# Editing a nanobody against an archaeal disaggregatase related repeat protein

Target, disaggregatase related repeat protein (possibly one domain): MNRIFWIVAMTALLGTTAEAFDLTGDWEAEGADFYIRQVNDTIWWYGENSAEEPTWTSVACGTVEGDTVSVNWADVPKGNATIMGTAVLKVISEDELQLVDQTGGFGGEDWEGLKLLRINRGF

Starting nanobody, numbered sequentially: QVQLVESGGGLVQAGGSLRLSCAASERTSSILTMGWFRQAPGKEREFVAAISLSSGRTDYADSVKGRFTISRDNNKNTISLQMNSLKPEDTAVYYCAAGERFGTSRNDEYYQHWGQGTQVTVSS

Predicted starting complex, target first:
Amino acid sequence: MNRIFWIVAMTALLGTTAEAFDLTGDWEAEGADFYIRQVNDTIWWYGENSAEEPTWTSVACGTVEGDTVSVNWADVPKGNATIMGTAVLKVISEDELQLVDQTGGFGGEDWEGLKLLRINRGF
Amino acid sequence: QVQLVESGGGLVQAGGSLRLSCAASERTSSILTMGWFRQAPGKEREFVAAISLSSGRTDYADSVKGRFTISRDNNKNTISLQMNSLKPEDTAVYYCAAGERFGTSRNDEYYQHWGQGTQVTVSS
């Protein structure tokens, strides 16, 4: 097989399908780390403001449909916070998620500026 | 533990001014947002103003817009609330709050740390 066939195969792959990324990994936002697990179209995450003595911790569960992540999230007792709501994120790239909607205070009044940036793949 | 210390409260006549300050302890390097809430006797605690320590964005309750100004120090460990044109309805205990979450919020459950409060009394 020559190099031309490999180039065509890669071009066809890139040109014909929507990019689907495995979102499993470690992610960060300003003042927070998120640990995401994706299994098929189901997504789970754990978030915290600090690894040592977090003042808030949060869990979420939801789905990935195309480039859209939709979760229900809630604070849990390891931290001292008690808010809950929803979040919708757009997959911008394999290493960037953009918050595009929320309820309950995910990102507060400045939520439109909230991004998650991948640190690593985790496992 | 984070400790917040308010100062600057007191008694003032209607139309007067007061400046509140809130200093955060050295263990506050993770603080992203600070603000003020107030509580009058027999009433629920209500939002007054908040500021993002990273962006400097501010938010105000409608009842205080144009009269109150929240600001942060350059060192970002202290915030102030300049209160002008005070009314008897502004009489309350004023609480400093600090959050370790991105963004400001009017919801007091958003904030992880609270001061003990400072009394503001506005007489007619």

All structures and binding effects here are computed, not measured, and may be mistaken.

## T104->F

In the binder's CDR3 loop, T104 makes backbone hydrogen bonds with target E109 and D110. Would phenylalanine hurt the binder's grip?

Prediction: Yes, it would weaken binding greatly. No reliable pose emerges, perhaps because the ring disturbs this close backbone pairing. The starting design stays.

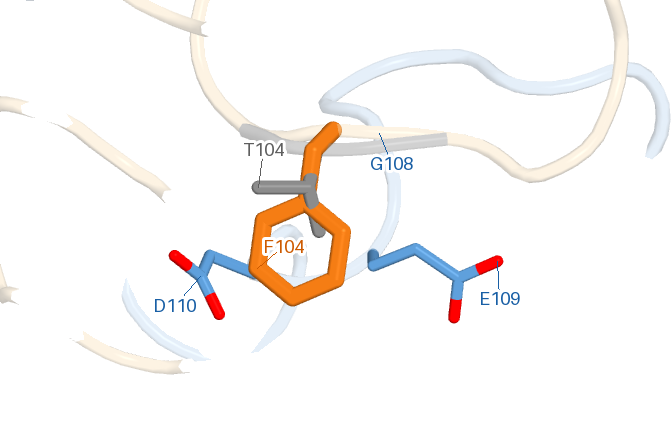
T104->F beside target G108, E109 and D110, with the old side chain gray, the new orange and target residues blue. In every panel, a dashed line is a polar contact in that particular model; the description keeps to bonds found in a majority of the models.

## E100->Q

CDR3's E100 hydrogen-bonds to target N49 and T55 and has a backbone hydrogen bond to W56. Does glutamine make this a better binder?

Prediction: No, a far worse one, with no convincing placement. Glutamine is similar in size, so the charged carboxylate probably matters for these polar partners.

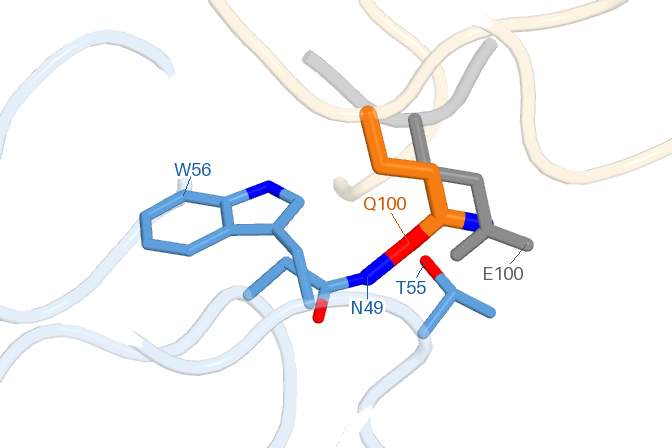
E100->Q with target N49, T55 and W56.

## N107->D

CDR3's N107 only grazes target I83. Can I order the aspartate variant without worrying about losing binding?

Prediction: Yes, binding should hold steady. D107 makes no lasting contact, suggesting a peripheral position, while binder R57 gains packing against target D110. The edit is not kept.

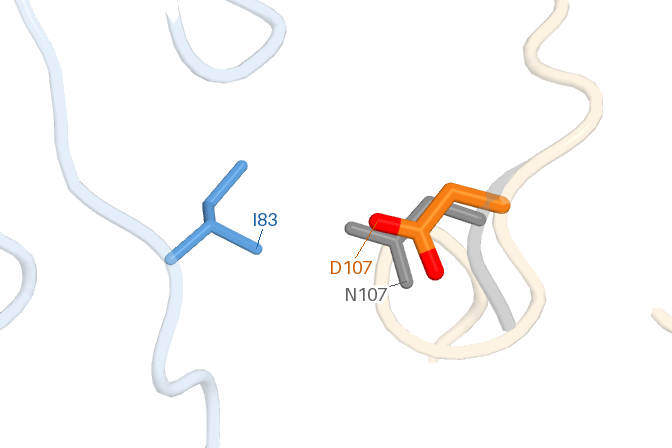
N107->D near target I83.

## G103->R

CDR3's G103 brushes target G107 and D110. Is binding worse or better with arginine?

Prediction: Much worse. The binder finds no dependable pose. Despite nearby acidic target residues, there may be no room for a long, positive side chain.

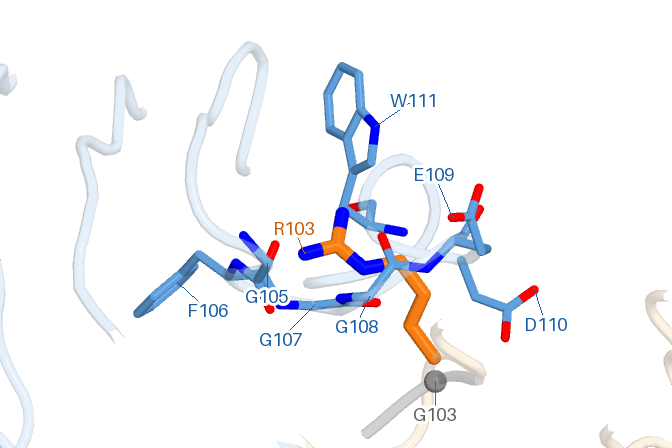
G103->R, overlaid on the earlier pose, beside target G105 through W111.

## S29->D/E109->G/Q112->E

In the binder, CDR1's S29 has no stable contact, CDR3's E109 skims target T82 and I83, and CDR3's Q112 rests on target T55. Would aspartate, glycine and glutamate, respectively, hurt the grip?

Prediction: No, they would improve it, making this the best design so far. Binder G109 pairs backbones with target T82, and binder E112 hydrogen-bonds to target T55 while packing against T55, W56 and N80. Binder D29 remains unengaged. Elsewhere, binder R57, E100 and H113 gain packing, while T104 and Y110 lose some contacts. The CDR3 edits plausibly improve the fit, but no edit is isolated.

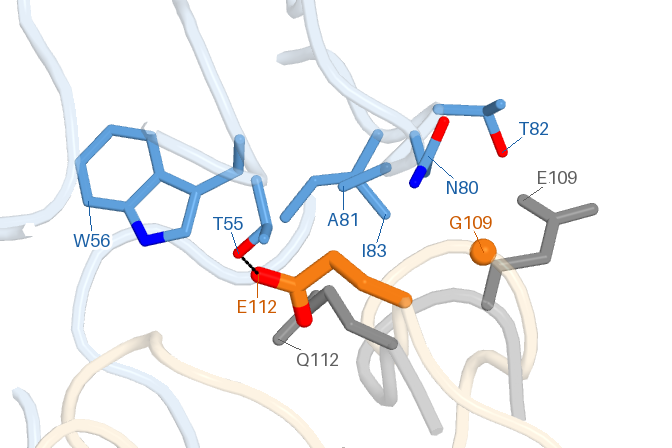
Q112->E and E109->G with target T55, W56, N80 and T82.

## F102->Y/G103->K/R106->Y

CDR3's F102 lies against target E30, G107, D110 and L114. Binder G103 brushes target G107 through E109, and binder R106 grazes that same E109. Do tyrosine, lysine and tyrosine make a better binder?

Prediction: No, one far worse than the best design so far. No credible complex forms. Lysine may crowd position 103, as suspected for arginine, though either tyrosine could contribute.

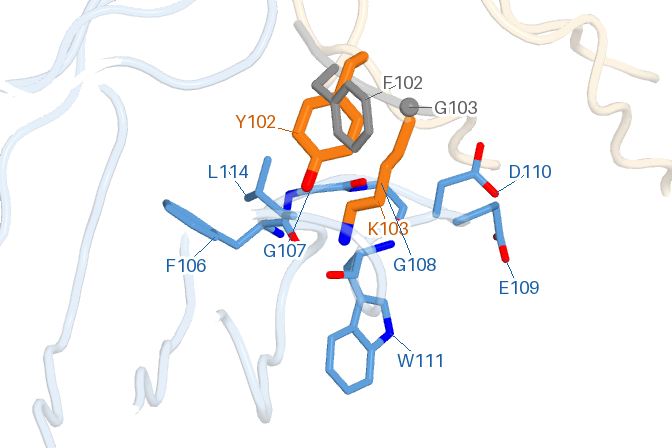
F102->Y and G103->K, overlaid on the earlier pose, near target G107, D110 and L114.

## S55->H

CDR2's S55 lightly contacts target D110. Can I order histidine here without risking binding?

Prediction: Yes, binding should stay about level. H55 hydrogen-bonds to target E30, which may merely replace bonds to water. The edit is left behind.

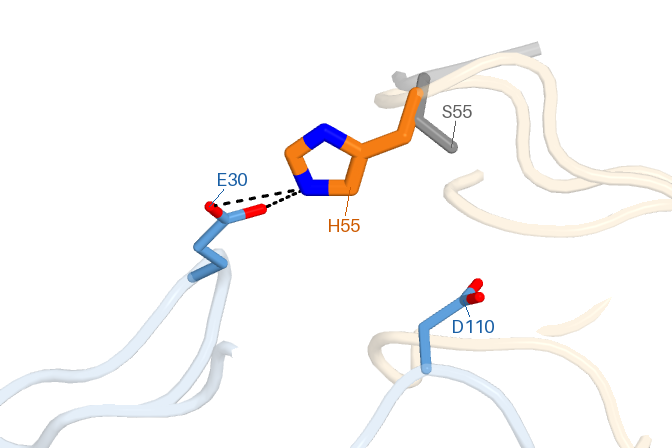
S55->H with target E30 and D110.

## T104->D

Binder T104 pairs backbones with target E109 and packs against it. Is binding worse or better with aspartate?

Prediction: Far worse, with no settled pose. Repulsion from target E109 is possible, but neutral phenylalanine also fares badly, suggesting that threonine's shape supports the pairing.

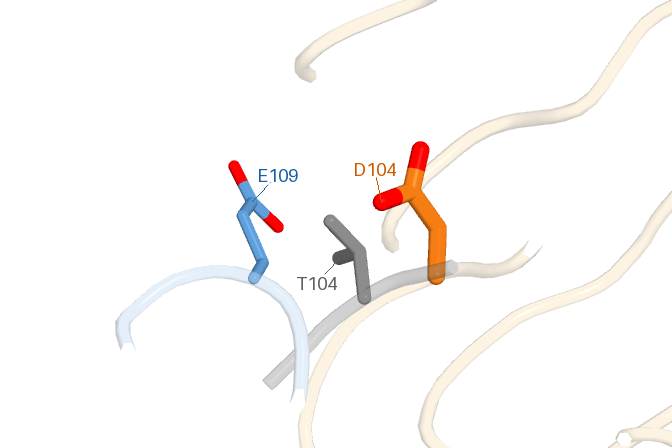
T104->D beside target E109.

## E112->F

Binder E112 hydrogen-bonds to target T55 and sits against T55, W56 and N80. Would phenylalanine hurt the grip?

Prediction: Yes, it would weaken binding sharply. The placement becomes uncertain, probably because the rigid ring fits differently and cannot supply the hydrogen bond.

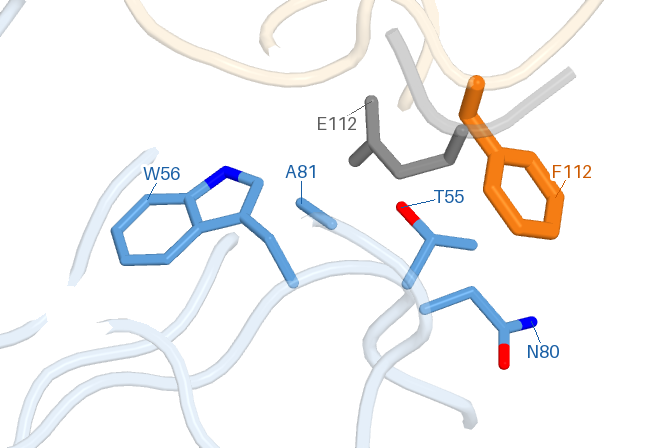
E112->F with target T55, W56, N80 and A81.

## G103->P/S105->D/Y110->F

In CDR3, G103 skims target G107 through E109, S105 grazes target E109, and Y110 leans on target I83 and G108. Do proline, aspartate and phenylalanine make a better binder?

Prediction: No, a much worse one, lacking a reliable pose. Proline may distort the loop, or aspartate may repel target E109, but the three effects cannot be separated here.

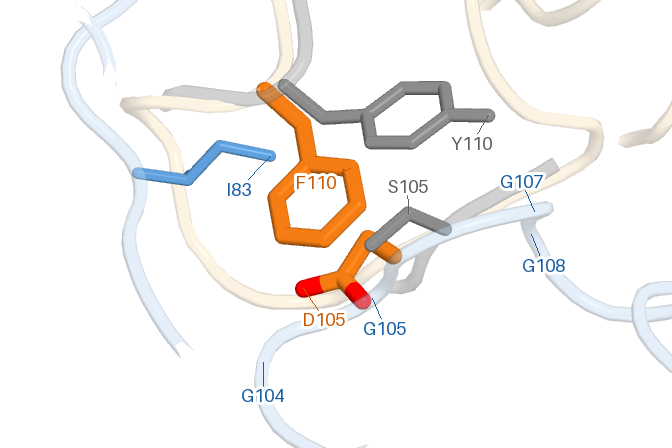
Y110->F and S105->D near target I83, G105 and G108.

## Y110->F

Binder Y110, against target I83 and G108, now loses its hydroxyl with no accompanying edits. Can I order this variant without worrying about binding?

Prediction: Yes, binding should improve, and this becomes the best design so far. F110 keeps only the I83 packing, so contacts do not explain the gain. The previous loss probably involves the other two edits.

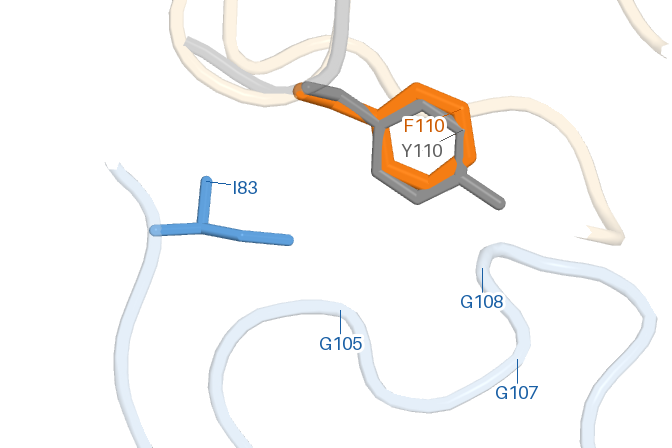
Y110->F with target I83, G105, G107 and G108.

## E112->W

Binder E112 hydrogen-bonds to target T55 and also touches W56, N80 and A81. Is binding worse or better with tryptophan?

Prediction: Far worse. No convincing pose appears, again suggesting that an aromatic ring cannot replace this flexible, polar side chain.

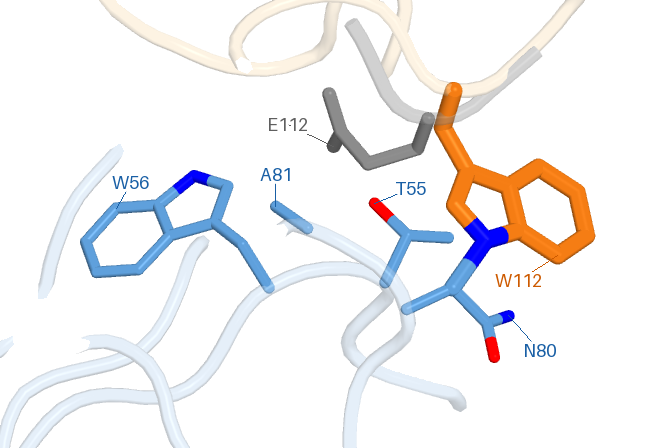
E112->W beside target T55, W56, N80 and A81.

## G109->Q

Binder G109 shares a backbone hydrogen bond with target T82. Would glutamine hurt the grip?

Prediction: Yes, it would weaken binding. Q109 only brushes target A81, T82 and I83. Binder N107 and F110 lose their packing against I83, and binder E112 against target W56. A side chain here may shift the loop.

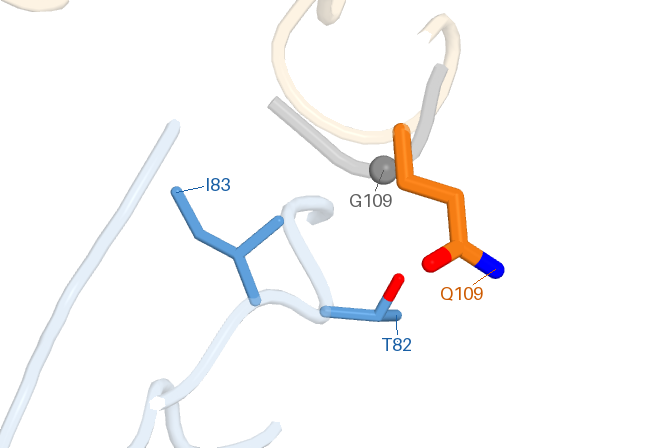
G109->Q near target T82 and I83.

## G99->S

CDR3's G99 has no persistent contact with the target. Does serine make this a better binder?

Prediction: Yes, it does, giving a new best design so far. S99 also stays off the target, and binder E112 loses its packing against target W56. Contacts leave the gain unexplained, though serine might stiffen the loop helpfully.

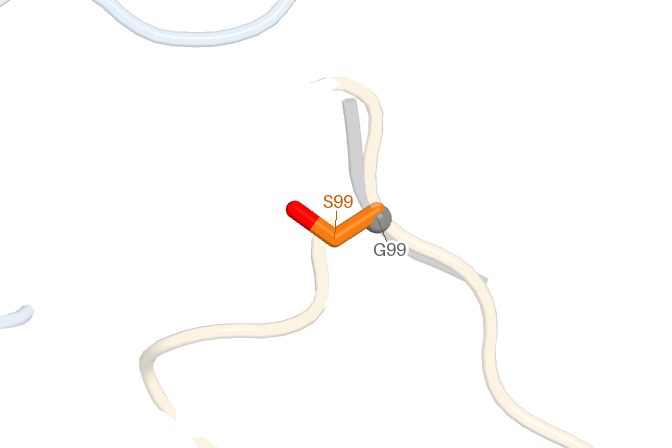
G99->S, with no target residue close enough to show.

## R101->I

CDR3's R101 forms a salt bridge with target D75 and lies against W56 and I83. Can I order isoleucine without losing binding?

Prediction: No, binding likely drops steeply, and no dependable pose remains. Isoleucine offers hydrophobic surface but lacks the reach and positive charge that D75 presumably needs.

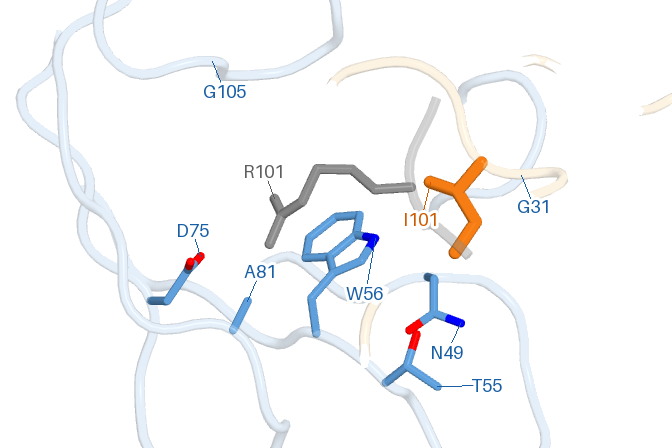
R101->I among target N49, W56, D75 and A81.

## G109->N

Binder G109 meets target T82 backbone to backbone. Is binding worse or better with asparagine?

Prediction: Worse. N109 keeps that bond and adds packing and another hydrogen bond to T82, so contacts do not explain the loss. Taken with glutamine, this suggests the loop benefits from glycine's small size or backbone freedom.

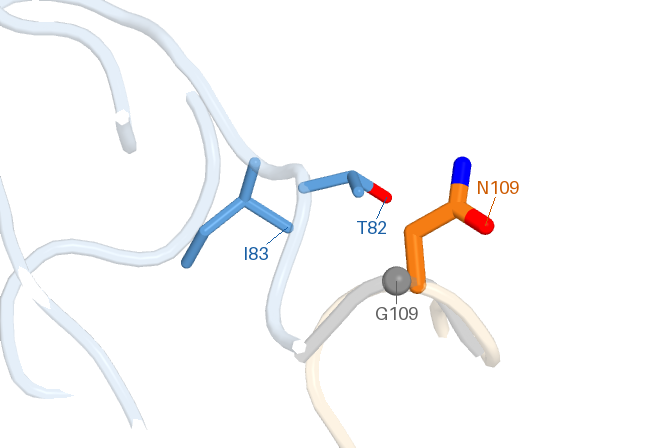
G109->N with target T82 and I83.

## R57->F/F110->D/E112->W

CDR2's R57 forms a salt bridge with target D110. Binder F110 rests on target I83, while binder E112 hydrogen-bonds to target T55 and touches N80. Would phenylalanine, aspartate and tryptophan hurt the grip?

Prediction: Yes, severely, leaving no credible placement. E112->W is already damaging alone, and removing a salt bridge and a hydrophobic contact may compound it.

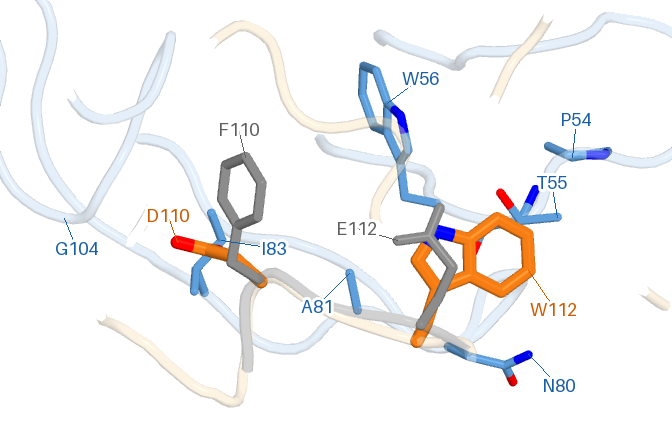
E112->W and F110->D, overlaid on the earlier pose, near target T55, W56, N80 and I83.

## F102->Q/R106->N/E112->Y

Binder F102 nestles against target E30, G107, D110 and L114. Binder R106 has no lasting contact, and binder E112 engages target T55 and N80. Do glutamine, asparagine and tyrosine make a better binder?

Prediction: No, a far worse one. Q102 packs only against target E30 and pairs backbones with G108, while N106 grazes target E109. Y112 packs against target T55, W56 and N80, hydrogen-bonding to D75 instead of T55. Binder E100 loses its bonds to target N49 and W56, and binder G109 its bond to target T82, suggesting a displaced CDR3.

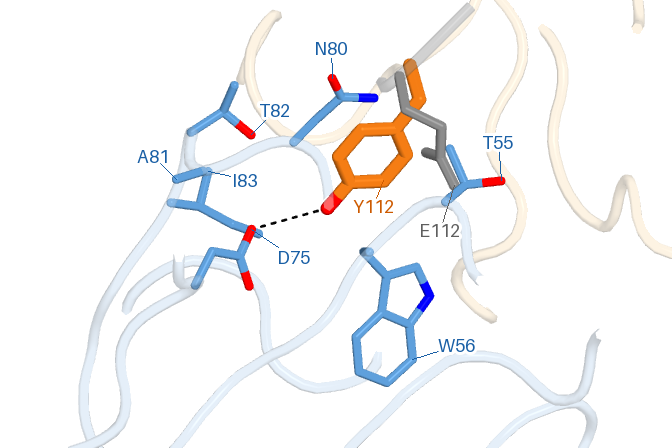
E112->Y with target T55, W56, D75 and N80.

## What this target wants

The best design overall carries S29->D/G99->S/E109->G/Y110->F/Q112->E: QVQLVESGGGLVQAGGSLRLSCAASERTDSILTMGWFRQAPGKEREFVAAISLSSGRTDYADSVKGRFTISRDNNKNTISLQMNSLKPEDTAVYYCAASERFGTSRNDGFYEHWGQGTQVTVSS

It is predicted to bind far better than the start, with moderate confidence in the modelled interface.

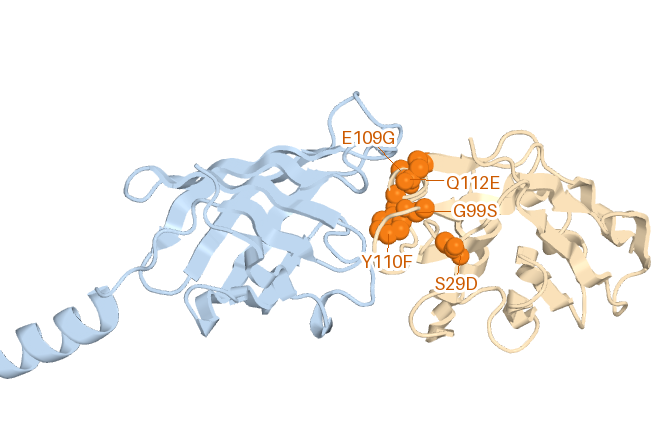
The final complex, target pale blue and binder pale orange, with changed side chains as orange spheres.

The predictions favor an interface carried by CDR3. Its polar anchors are glutamate at 100 for target N49, T55 and W56, arginine at 101 for target D75, and glutamate at 112 for target T55 and N80. Phenylalanine at 110 suits target I83. Binder F102, against target L114 and its surroundings, and binder R57, paired with target D110, look worth keeping, though neither is edited alone.

Loop shape also appears to matter: the predictions favor binder glycines at 103 and 109, threonine at 104 and serine at 99. They argue against long side chains at 103, amides at 109, aromatic rings at 112, and removing the charge at 100 or 101. Extra contacts alone do not ensure better predicted binding.